The target is a DUF3168 domain-containing protein.

Target sequence: MNLSDVSGIVYNRVLANLPVEITPDRFVIASGGLPDDTTEKPGLILTHNPGPWAITTLGGEGVCRRRLRTGNVFLQVRTPAQYGMDTLSIDIADRLARLFEGIWQDRPLIYTDVDVRYQGRDNSWFLTNTVITYEFEEIY

Starting nanobody, numbered sequentially along the chain: EVQLVESGGGLVQTGDSLRLSCAASGSGASVNQPAWFRQAPGKQRELVARVLSSGKLVYADFAKVRFTISRDTAKQTVYLQMSSLRPEDTAVYYCAVPVLALPYWGQGTQVTVSS

Computed backbone of the complex, before any changes:
Amino acid sequence: MNLSDVSGIVYNRVLANLPVEITPDRFVIASGGLPDDTTEKPGLILTHNPGPWAITTLGGEGVCRRRLRTGNVFLQVRTPAQYGMDTLSIDIADRLARLFEGIWQDRPLIYTDVDVRYQGRDNSWFLTNTVITYEFEEIY
Amino acid sequence: EVQLVESGGGLVQTGDSLRLSCAASGSGASVNQPAWFRQAPGKQRELVARVLSSGKLVYADFAKVRFTISRDTAKQTVYLQMSSLRPEDTAVYYCAVPVLALPYWGQGTQVTVSS
């Protein structure tokens, strides 16, 4: 539909299948959204990074301009680092990736790739991203 | 105008191997990100295997050891090699590919595994 709808579509799928370690109040859209960033509770941040697009022009009946929109949605898992274990953030991110590996699409999005990227330690947090690559056709 | 045609299904015995093929044709056809799904009677369609845009292979848990997805881009063909078949693998198998963000499905091929 619109590029601005991408975050909501992905958010709703994750919310319906939220990992047990992440309470709903700890799952937010955008980088600044977690309340009181305590080191005792995991968090999940959804960030949308739109990618490049290519114009596709259809010949034939009912001609409209079309383009292929692509991009990434990042699900950043944050787990407390105070206990010296980074495996929880990786495990949560891997479980999130499985939600999108088996699902080909959430209309109109097609999920073309999913990856898990360990980012290391950032102050009090271990960080691991689930990176979801999508595409959809935009009619304009 | 993309068409997908599956073949290679049939009746086999427990423990047999079987190779499914899916030929893609038509304007804009490609097999870059193919998937195989299956649907048993009375059950929901489920993923068997897919190829992600990075080339990464994803398999359902039941398929990880016994099944292999592959493709021949020169022939525009996707394959599913199935080994050690079991009665619970009995289903209609469908191939699917996206073309310009639109999903295309084959008609399906029946696989029946007898005891």
């Amino acid at each position: 539909m619109n590029l601005s709808d991408v975050s909501g579509i992905v958010y709703n799928r994750v919310l319906a299948n939220l990992p047990v370690e992440i309470t709903p109040d700890r799952f937010v859209i955008a980088s600044g959204g977690l309340p009181d960033d305590t080191t005792e509770k995991p968090g999940l941040i959804l960030t949308h990074n739109p990618g490049p697009w290519a114009i596709t022009t259809l010949g034939g009946e009912g001609v409209c301009r079309r383009r292929l929109r692509t991009g990434n949605v990042f699900l950043q898992v944050r787990t407390p680092a105070q206990y010296g274990m980074d495996t929880l953030s990786i495990d949560i991110a891997d479980r999130l990736a499985r939600l999108f590996e088996g699902i080909w699409q959430d209309r109109p999005l097609i999920y073309t790739d999913v990856d898990v990227r360990y980012q290391g330690r950032d102050n009090s947090w271990f960080l691991t991203n689930t990176v979801i690559t999508y595409e959809f056709e935009e009619i304009y | 105008e993309v068409q997908l045609v599956e073949s290679g299904g049939g009746l086999v015995q427990t423990g047999d191997s079987l190779r499914l093929s899916c030929a893609a044709s038509g304007s804009g056809a490609s097999v870059n990100q193919p998937a195989w799904f299956r649907q048993a009677p009375g059950k929901q369609r489920e993923l068997v295997a897919r190829v992600l845009s990075s080339g990464k292979l994803v398999y359902a848990d039941f398929a990880k050891v016994r099944f292999t997805i592959s493709r021949d881009t020169a022939k525009q063909t996707v394959y599913l090699q199935m080994s050690s078949l079991r009665p619970e693998d009995t289903a209609v198998y469908y191939c699917a590919v996206p073309v310009l963000a639109l999903p295309y499905w084959g008609q399906g091929t029946q696989v029946t595994v007898s005891s």

All structures and binding outcomes here are computed predictions, not measurements.

## Mutant 1: L102M

For L102M, predicted binding to the target is about the same. The binder's L102, in CDR3, only grazes target I110, and methionine does likewise, so there seems little to gain or lose in this exchange of hydrophobic side chains. The starting design remains the running best.

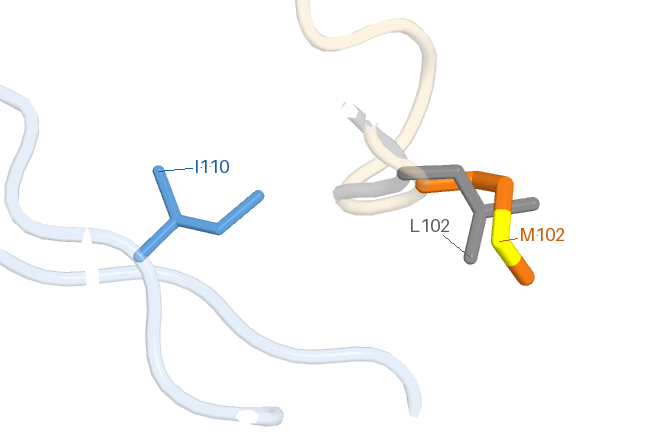
L102M beside target I110, with the old side chain gray, the new one orange and the target blue. Each close-up shows one of several predicted models, with close polar atoms joined by dashes; the discussion ignores those that don't recur across predictions.

## Mutant 2: P98Q

Relative to the running best, predicted binding deteriorates with P98Q. The CDR3 proline rests against target W104 and I110, whereas the mutant cannot be placed reliably on the target. A flexible, polar glutamine probably suits this hydrophobic patch less well than a compact ring that also restrains the loop. Proline stays.

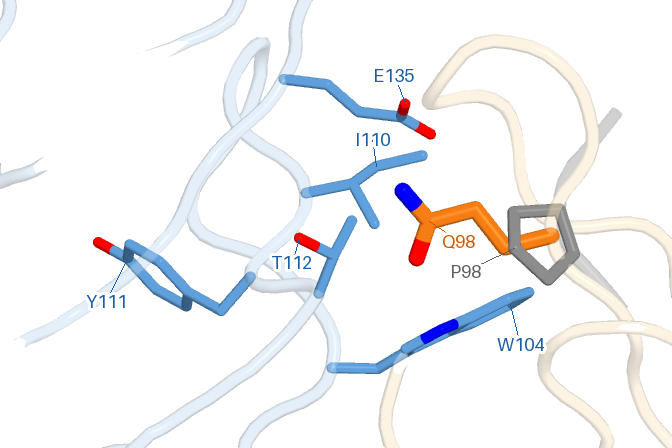
P98Q laid onto the earlier design's pose, near target W104, I110 and E135.

## Mutant 3: S54T

With S54T in place, the binder is predicted to fall far below the running best. S54, in CDR2, hydrogen-bonds to target D113 through both its backbone and its side chain. Threonine keeps the hydroxyl, yet no dependable complex emerges. Its extra methyl may crowd the site or turn the hydroxyl away, and the substitution is dropped.

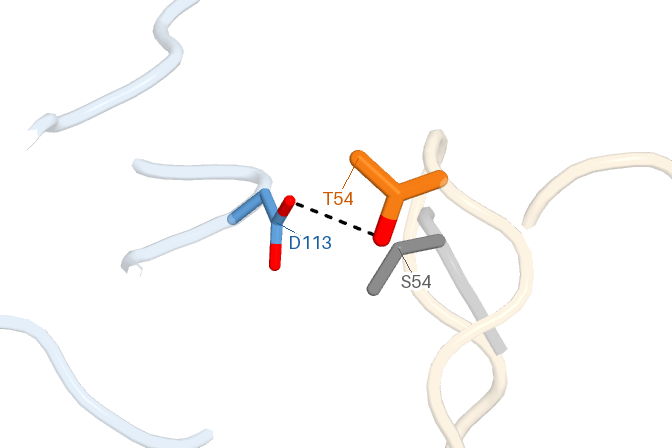
S54T beside target D113.

## Mutant 4: R50T

R50T sharply lowers this binder's predicted affinity. The CDR2 arginine hydrogen-bonds to the backbone of target E101, I103 and Y111, a job suited to a long side chain tipped with several donors. The mutant's placement is uncertain, but threonine is presumably too short to span those groups. Arginine is kept.

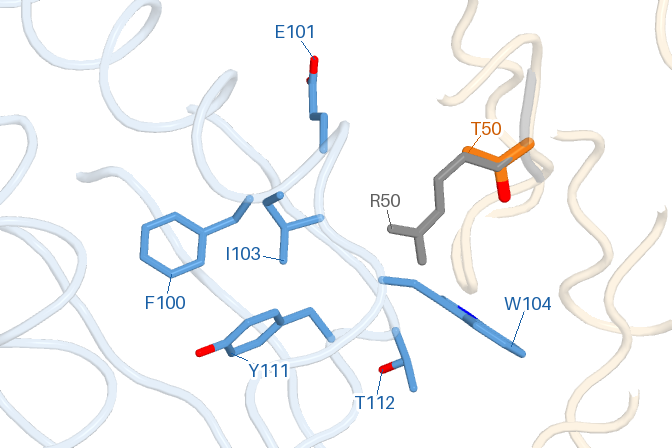
R50T overlaid on the earlier pose, with target E101, I103, W104 and Y111.

## Mutant 5: V58L+P98L

For V58L+P98L, modelled binding is lower. In the running best, V58 of CDR2 leans against target E101, and the binder's P98 against target W104 and I110. Neither leucine can be located with confidence. Both preserve hydrophobic character, which suggests a problem of shape or loop conformation, though their effects cannot be separated. Neither is carried forward.

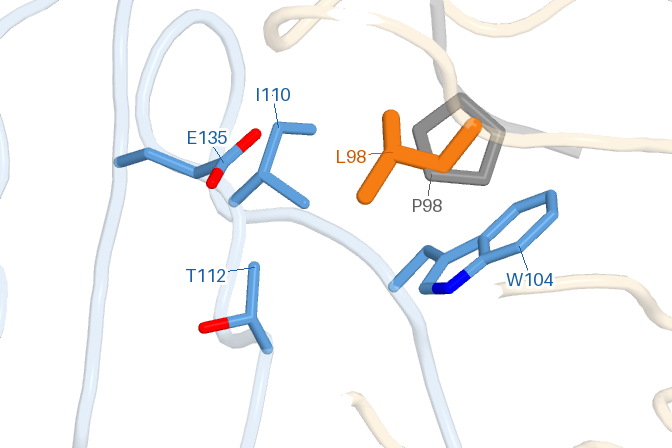
P98L among target W104, I110, T112 and E135.

## Mutant 6: S53M+V97D

With S53M+V97D, computed binding deteriorates greatly relative to the running best. S53 ties CDR2 to a target strand, pairing backbone to backbone with T112 and adding hydrogen bonds to that residue's backbone and to D113. The binder's V97, in CDR3, only brushes target W104.

The mutant has no trustworthy binding mode and is set aside. Losing the serine hydroxyl for a bulky methionine could explain this, as could putting a charge in place of a hydrophobic valine.

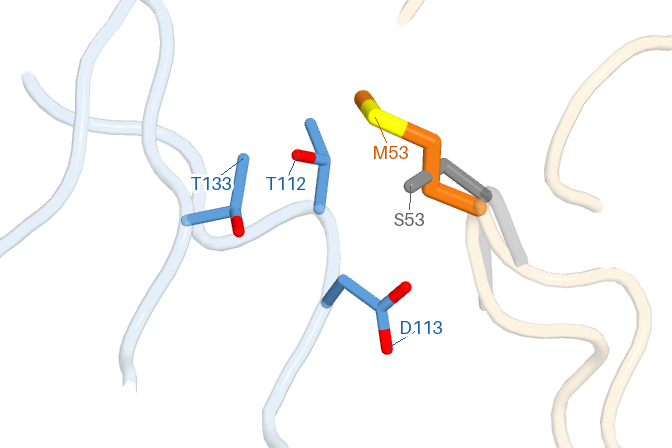
S53M superimposed on the earlier pose, near target T112, D113 and T133.

## Mutant 7: K56R+A96M+L100H

With K56R+A96M+L100H in place, the binder is expected to underperform the running best by a wide margin. K56, in CDR2, forms a salt bridge with target E101. In CDR3, A96 sits against target W104, while L100 lightly meets target T56, L68 and E137.

The new contacts cannot be read reliably. Arginine keeps the charge but changes its geometry, methionine may crowd the tryptophan, and histidine makes the loop more polar. Any could contribute, and none is kept.

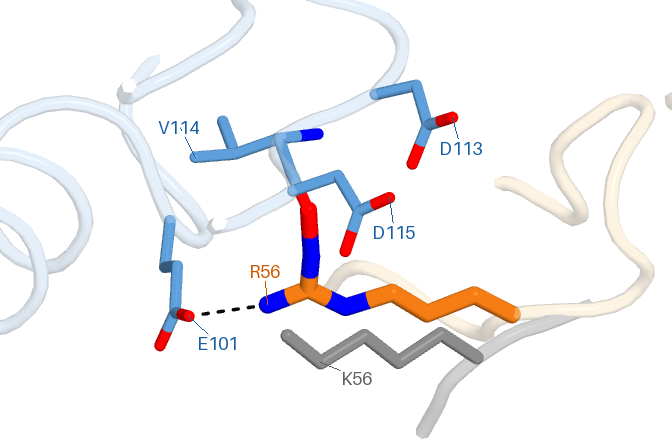
K56R with target E101, D113, V114 and D115.

## Mutant 8: Q33G+L52M+L102I

Q33G+L52M+L102I raises predicted affinity. In CDR1, Q33 lies against target T112; glycine gives that up and only skims target W104. In CDR2, L52 contacts target D113, whereas methionine extends across target E101, D113 and V114. In CDR3, I102 trades leucine's marginal contact with target I110 for packing against target E137. The binder's unchanged K56 also gains a hydrogen bond to the backbone of target V114.

The longer, unbranched methionine may follow the surface better, and glycine may leave neighbouring residues room to settle, but no substitution is tested alone. All three enter the new running best.

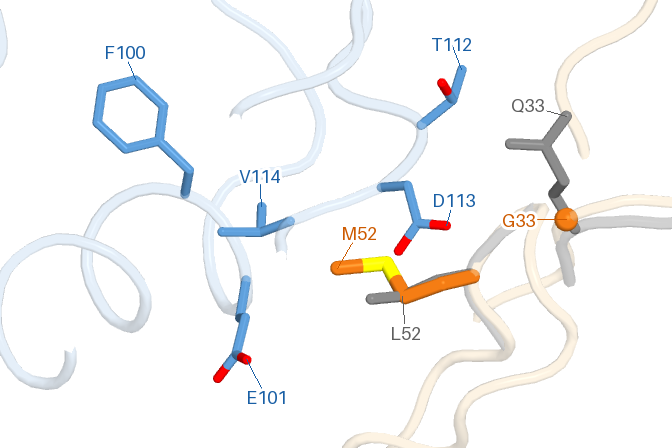
L52M and Q33G with target F100, E101, T112, D113 and V114.

## Mutant 9: A96E

For A96E, predicted binding is much lower. The small CDR3 alanine is one of several binder residues surrounding target W104, and with glutamate there is no convincing fit. A larger, charged side chain would probably be cramped and poorly solvated next to the indole ring. Alanine stays.

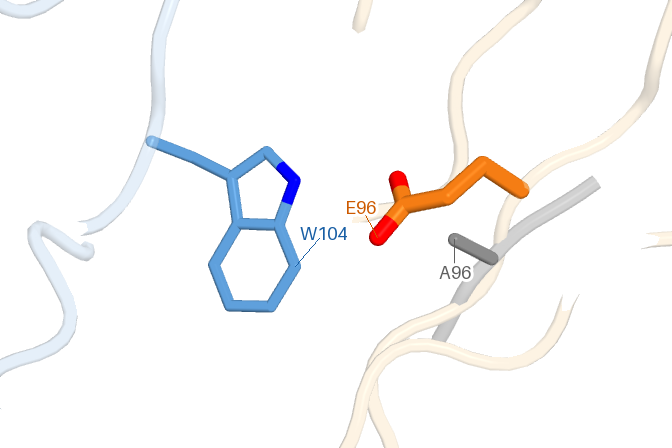
A96E beside target W104.

## Mutant 10: S54Y+P98F

Against the running best, modelled binding deteriorates severely with S54Y+P98F. The pair replaces the serine that hydrogen-bonds to target D113 and the proline that meets target W104 and I110, leaving the binder's position unresolved. Both sites have already proved sensitive to single substitutions, and an aromatic ring may be too large at either. The running best is unchanged.

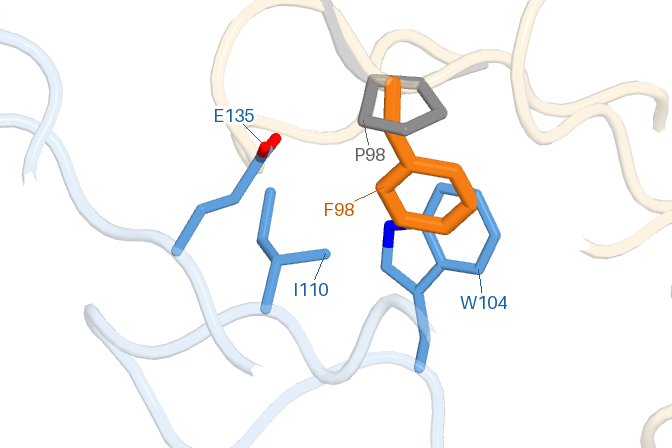
P98F laid onto the earlier pose, with target W104, I110 and E135.

## Mutant 11: R50K+A101S

Carrying R50K+A101S, the binder is predicted to do far worse than the running best. There, R50 lies against target W104 as well as bonding to the target backbone. The binder's A101, in CDR3, contacts the target strand from E135 to E137 and hydrogen-bonds through its backbone to E135.

The mutant yields no reliable arrangement and is discarded. Lysine retains the charge but lacks arginine's flat array of donors, a plausible cause, although the added serine hydroxyl may also matter.

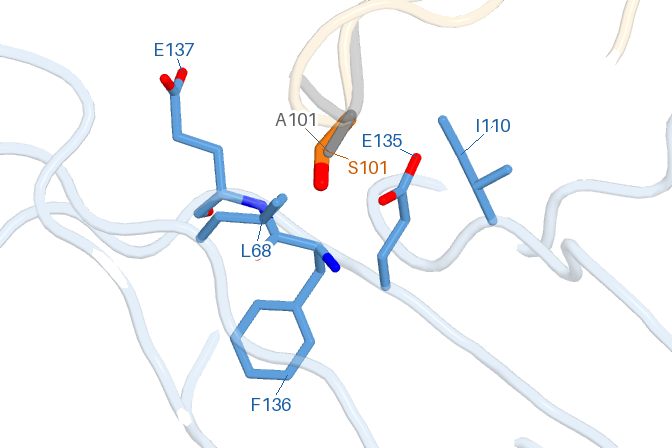
A101S with target L68, I110, E135, F136 and E137.

## Mutant 12: A101G

A101G raises this binder's computed affinity. Alanine's packing along target E135, F136 and E137 goes, but glycine keeps the backbone hydrogen bond to target E135 and adds a main-chain bond to the backbone of target E137. Removing the methyl probably lets CDR3 approach or turn enough to pair with the strand. G101 becomes part of the running best.

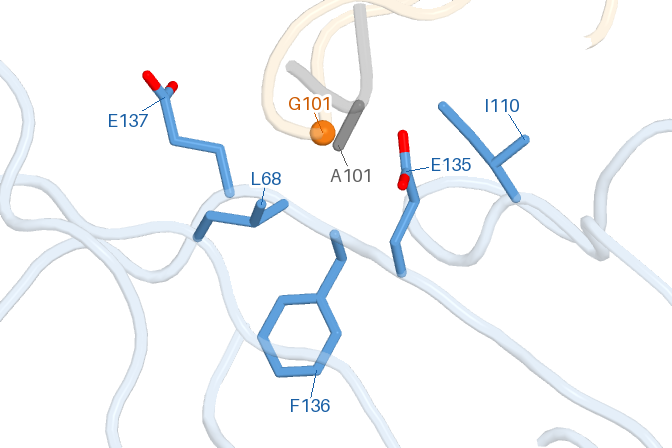
A101G with target L68, I110, E135, F136 and E137.

## Mutant 13: A35T+P98H+P103F

For A35T+P98H+P103F, expected binding is far lower. All three positions border target W104: A35 of CDR1 makes a glancing contact, and the two CDR3 prolines press against both it and target I110. The mutant complex is too uncertain to interpret. Enlarging all three side chains may overfill the space around the tryptophan, and losing both prolines may loosen the loop. None is retained.

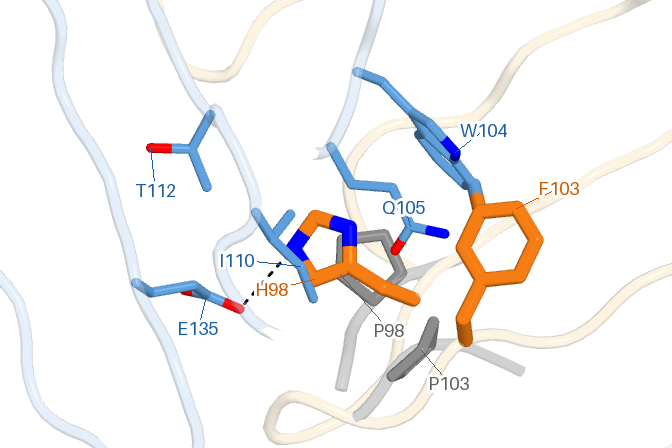
P98H and P103F near target W104, Q105 and I110.

## Mutant 14: M52H+P98Y

With M52H+P98Y, predicted binding deteriorates steeply from the running best. Bulky rings replace the flexible methionine lying over target E101, D113 and V114 and the proline beside target W104 and I110. Either could be a poor fit, but without a credible placement the loss cannot be assigned. Both substitutions are dropped.

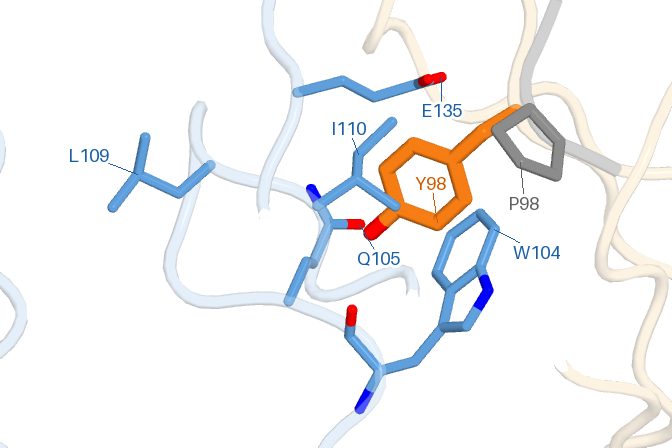
P98Y overlaid on the earlier pose, near target W104, Q105, L109 and I110.

## Mutant 15: M52T

With M52T in place, the modelled binder greatly underperforms the running best. This isolates position 52, although it gives no dependable view of the new contacts. Short, polar and branched near the backbone, threonine probably cannot cover target E101, D113 and V114 as methionine does. Leucine supports an interface in the starting design, which also fits a preference for longer nonpolar side chains. Methionine stays.

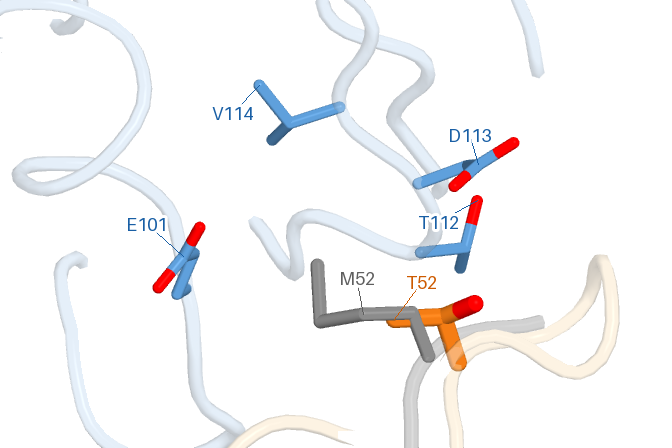
M52T with target E101, T112, D113 and V114.

## Mutant 16: R50A+P98I+G101K

R50A+P98I+G101K lowers predicted affinity drastically. Alanine cannot make arginine's hydrogen bonds to the target backbone, isoleucine replaces the ring beside target W104 and I110, and lysine adds a long side chain where glycine pairs with target E137. No clear binding mode remains. Each is a plausible liability, and none goes forward.

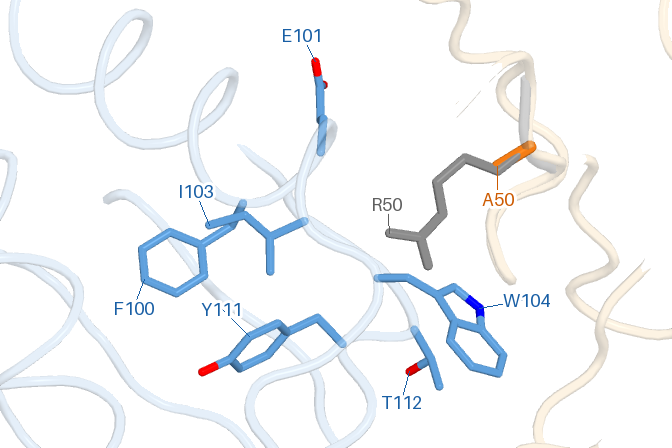
R50A superimposed on the earlier pose, with target E101, I103, W104 and Y111.

## Mutant 17: K56I+P98L+I102H

For K56I+P98L+I102H, computed binding is much lower. Isoleucine has no amino group to maintain lysine's salt bridge with target E101 or its hydrogen bond to the backbone of target V114. The binder also loses P98, and the I102 side chain that rests on target E137. Its position is poorly defined, so trouble in CDR2 cannot be distinguished from trouble in CDR3. The running best stands.

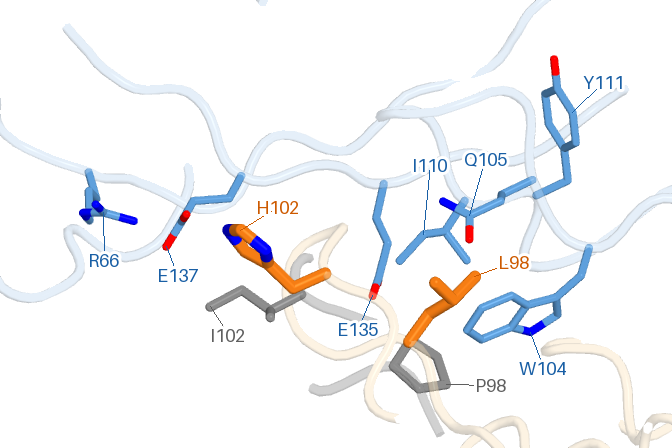
P98L and I102H laid onto the earlier pose, near target W104, I110, E135 and E137.

## Mutant 18: V58Y+P103T

Relative to the running best, predicted binding improves with V58Y+P103T. In CDR2, valine reaches only target E101, while tyrosine covers target E101 and G102, where the lack of a glycine side chain may leave room for a broad ring. In CDR3, threonine gives up proline's contact with target I110 but stays against target W104 and hydrogen-bonds to it.

There are costs elsewhere in the binder: R50 loses its bond to the backbone of target E101, S53 its packing against target T112, and A96 its packing against target W104. The gains apparently outweigh these, though neither substitution can be credited alone. Both are kept.

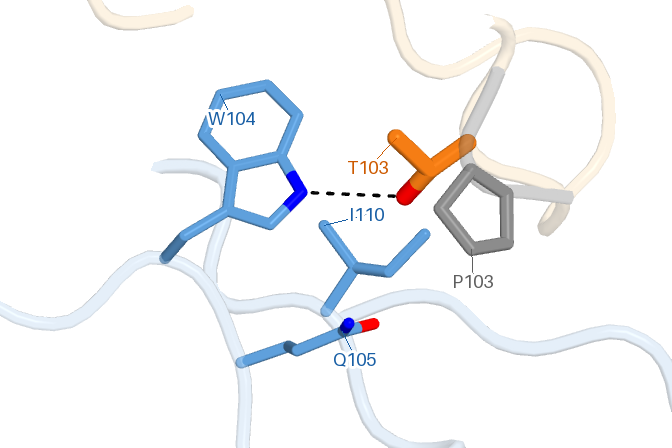
P103T with target W104, Q105 and I110.

## The final design

The best design overall carries Q33G+L52M+V58Y+A101G+L102I+P103T. It is predicted to bind far better than the starting nanobody, and its interface is modelled with confidence.

Final sequence: EVQLVESGGGLVQTGDSLRLSCAASGSGASVNGPAWFRQAPGKQRELVARVMSSGKLYYADFAKVRFTISRDTAKQTVYLQMSSLRPEDTAVYYCAVPVLGITYWGQGTQVTVSS

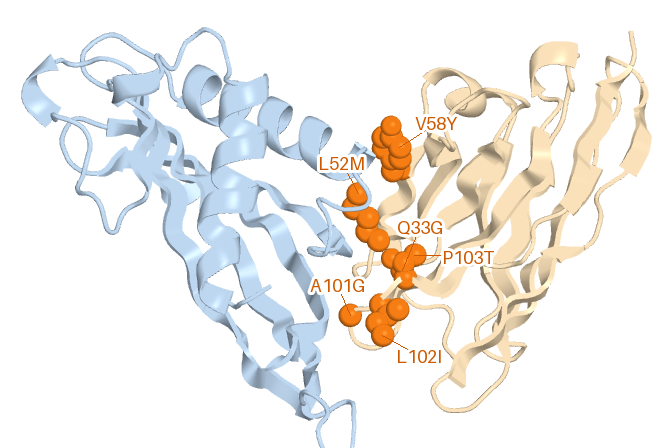
The whole final complex, with the target pale blue, the binder pale orange and side chains that differ from the start as orange spheres.

## What this target wants

The predictions favor a close-fitting, largely nonpolar enclosure for target W104, formed by the binder's A35, F37, R50, P98 and T103. Proline is preferred at 98, where it also meets target I110: every mutant replacing it fares worse, although only glutamine is tested alone. Position 103 can take a small hydrogen-bonding side chain, while glutamate at nearby 96 is strongly disfavored.

In CDR2, they favor precise polar contacts: R50 to the backbone of target I103 and Y111, small serines at 53 and 54 along target T112 and D113, and K56 to target E101 and the backbone of V114. A long nonpolar methionine suits binder position 52, and tyrosine at 58 broadens the contact in the company of T103.

At the target strand around E137, they favor glycine at binder position 101 for backbone pairing, flanked by hydrophobic L100 on target T56 and I102 on target E137. The changes to avoid are shortening the binder's R50 or M52, adding even a methyl to S54, and replacing P98.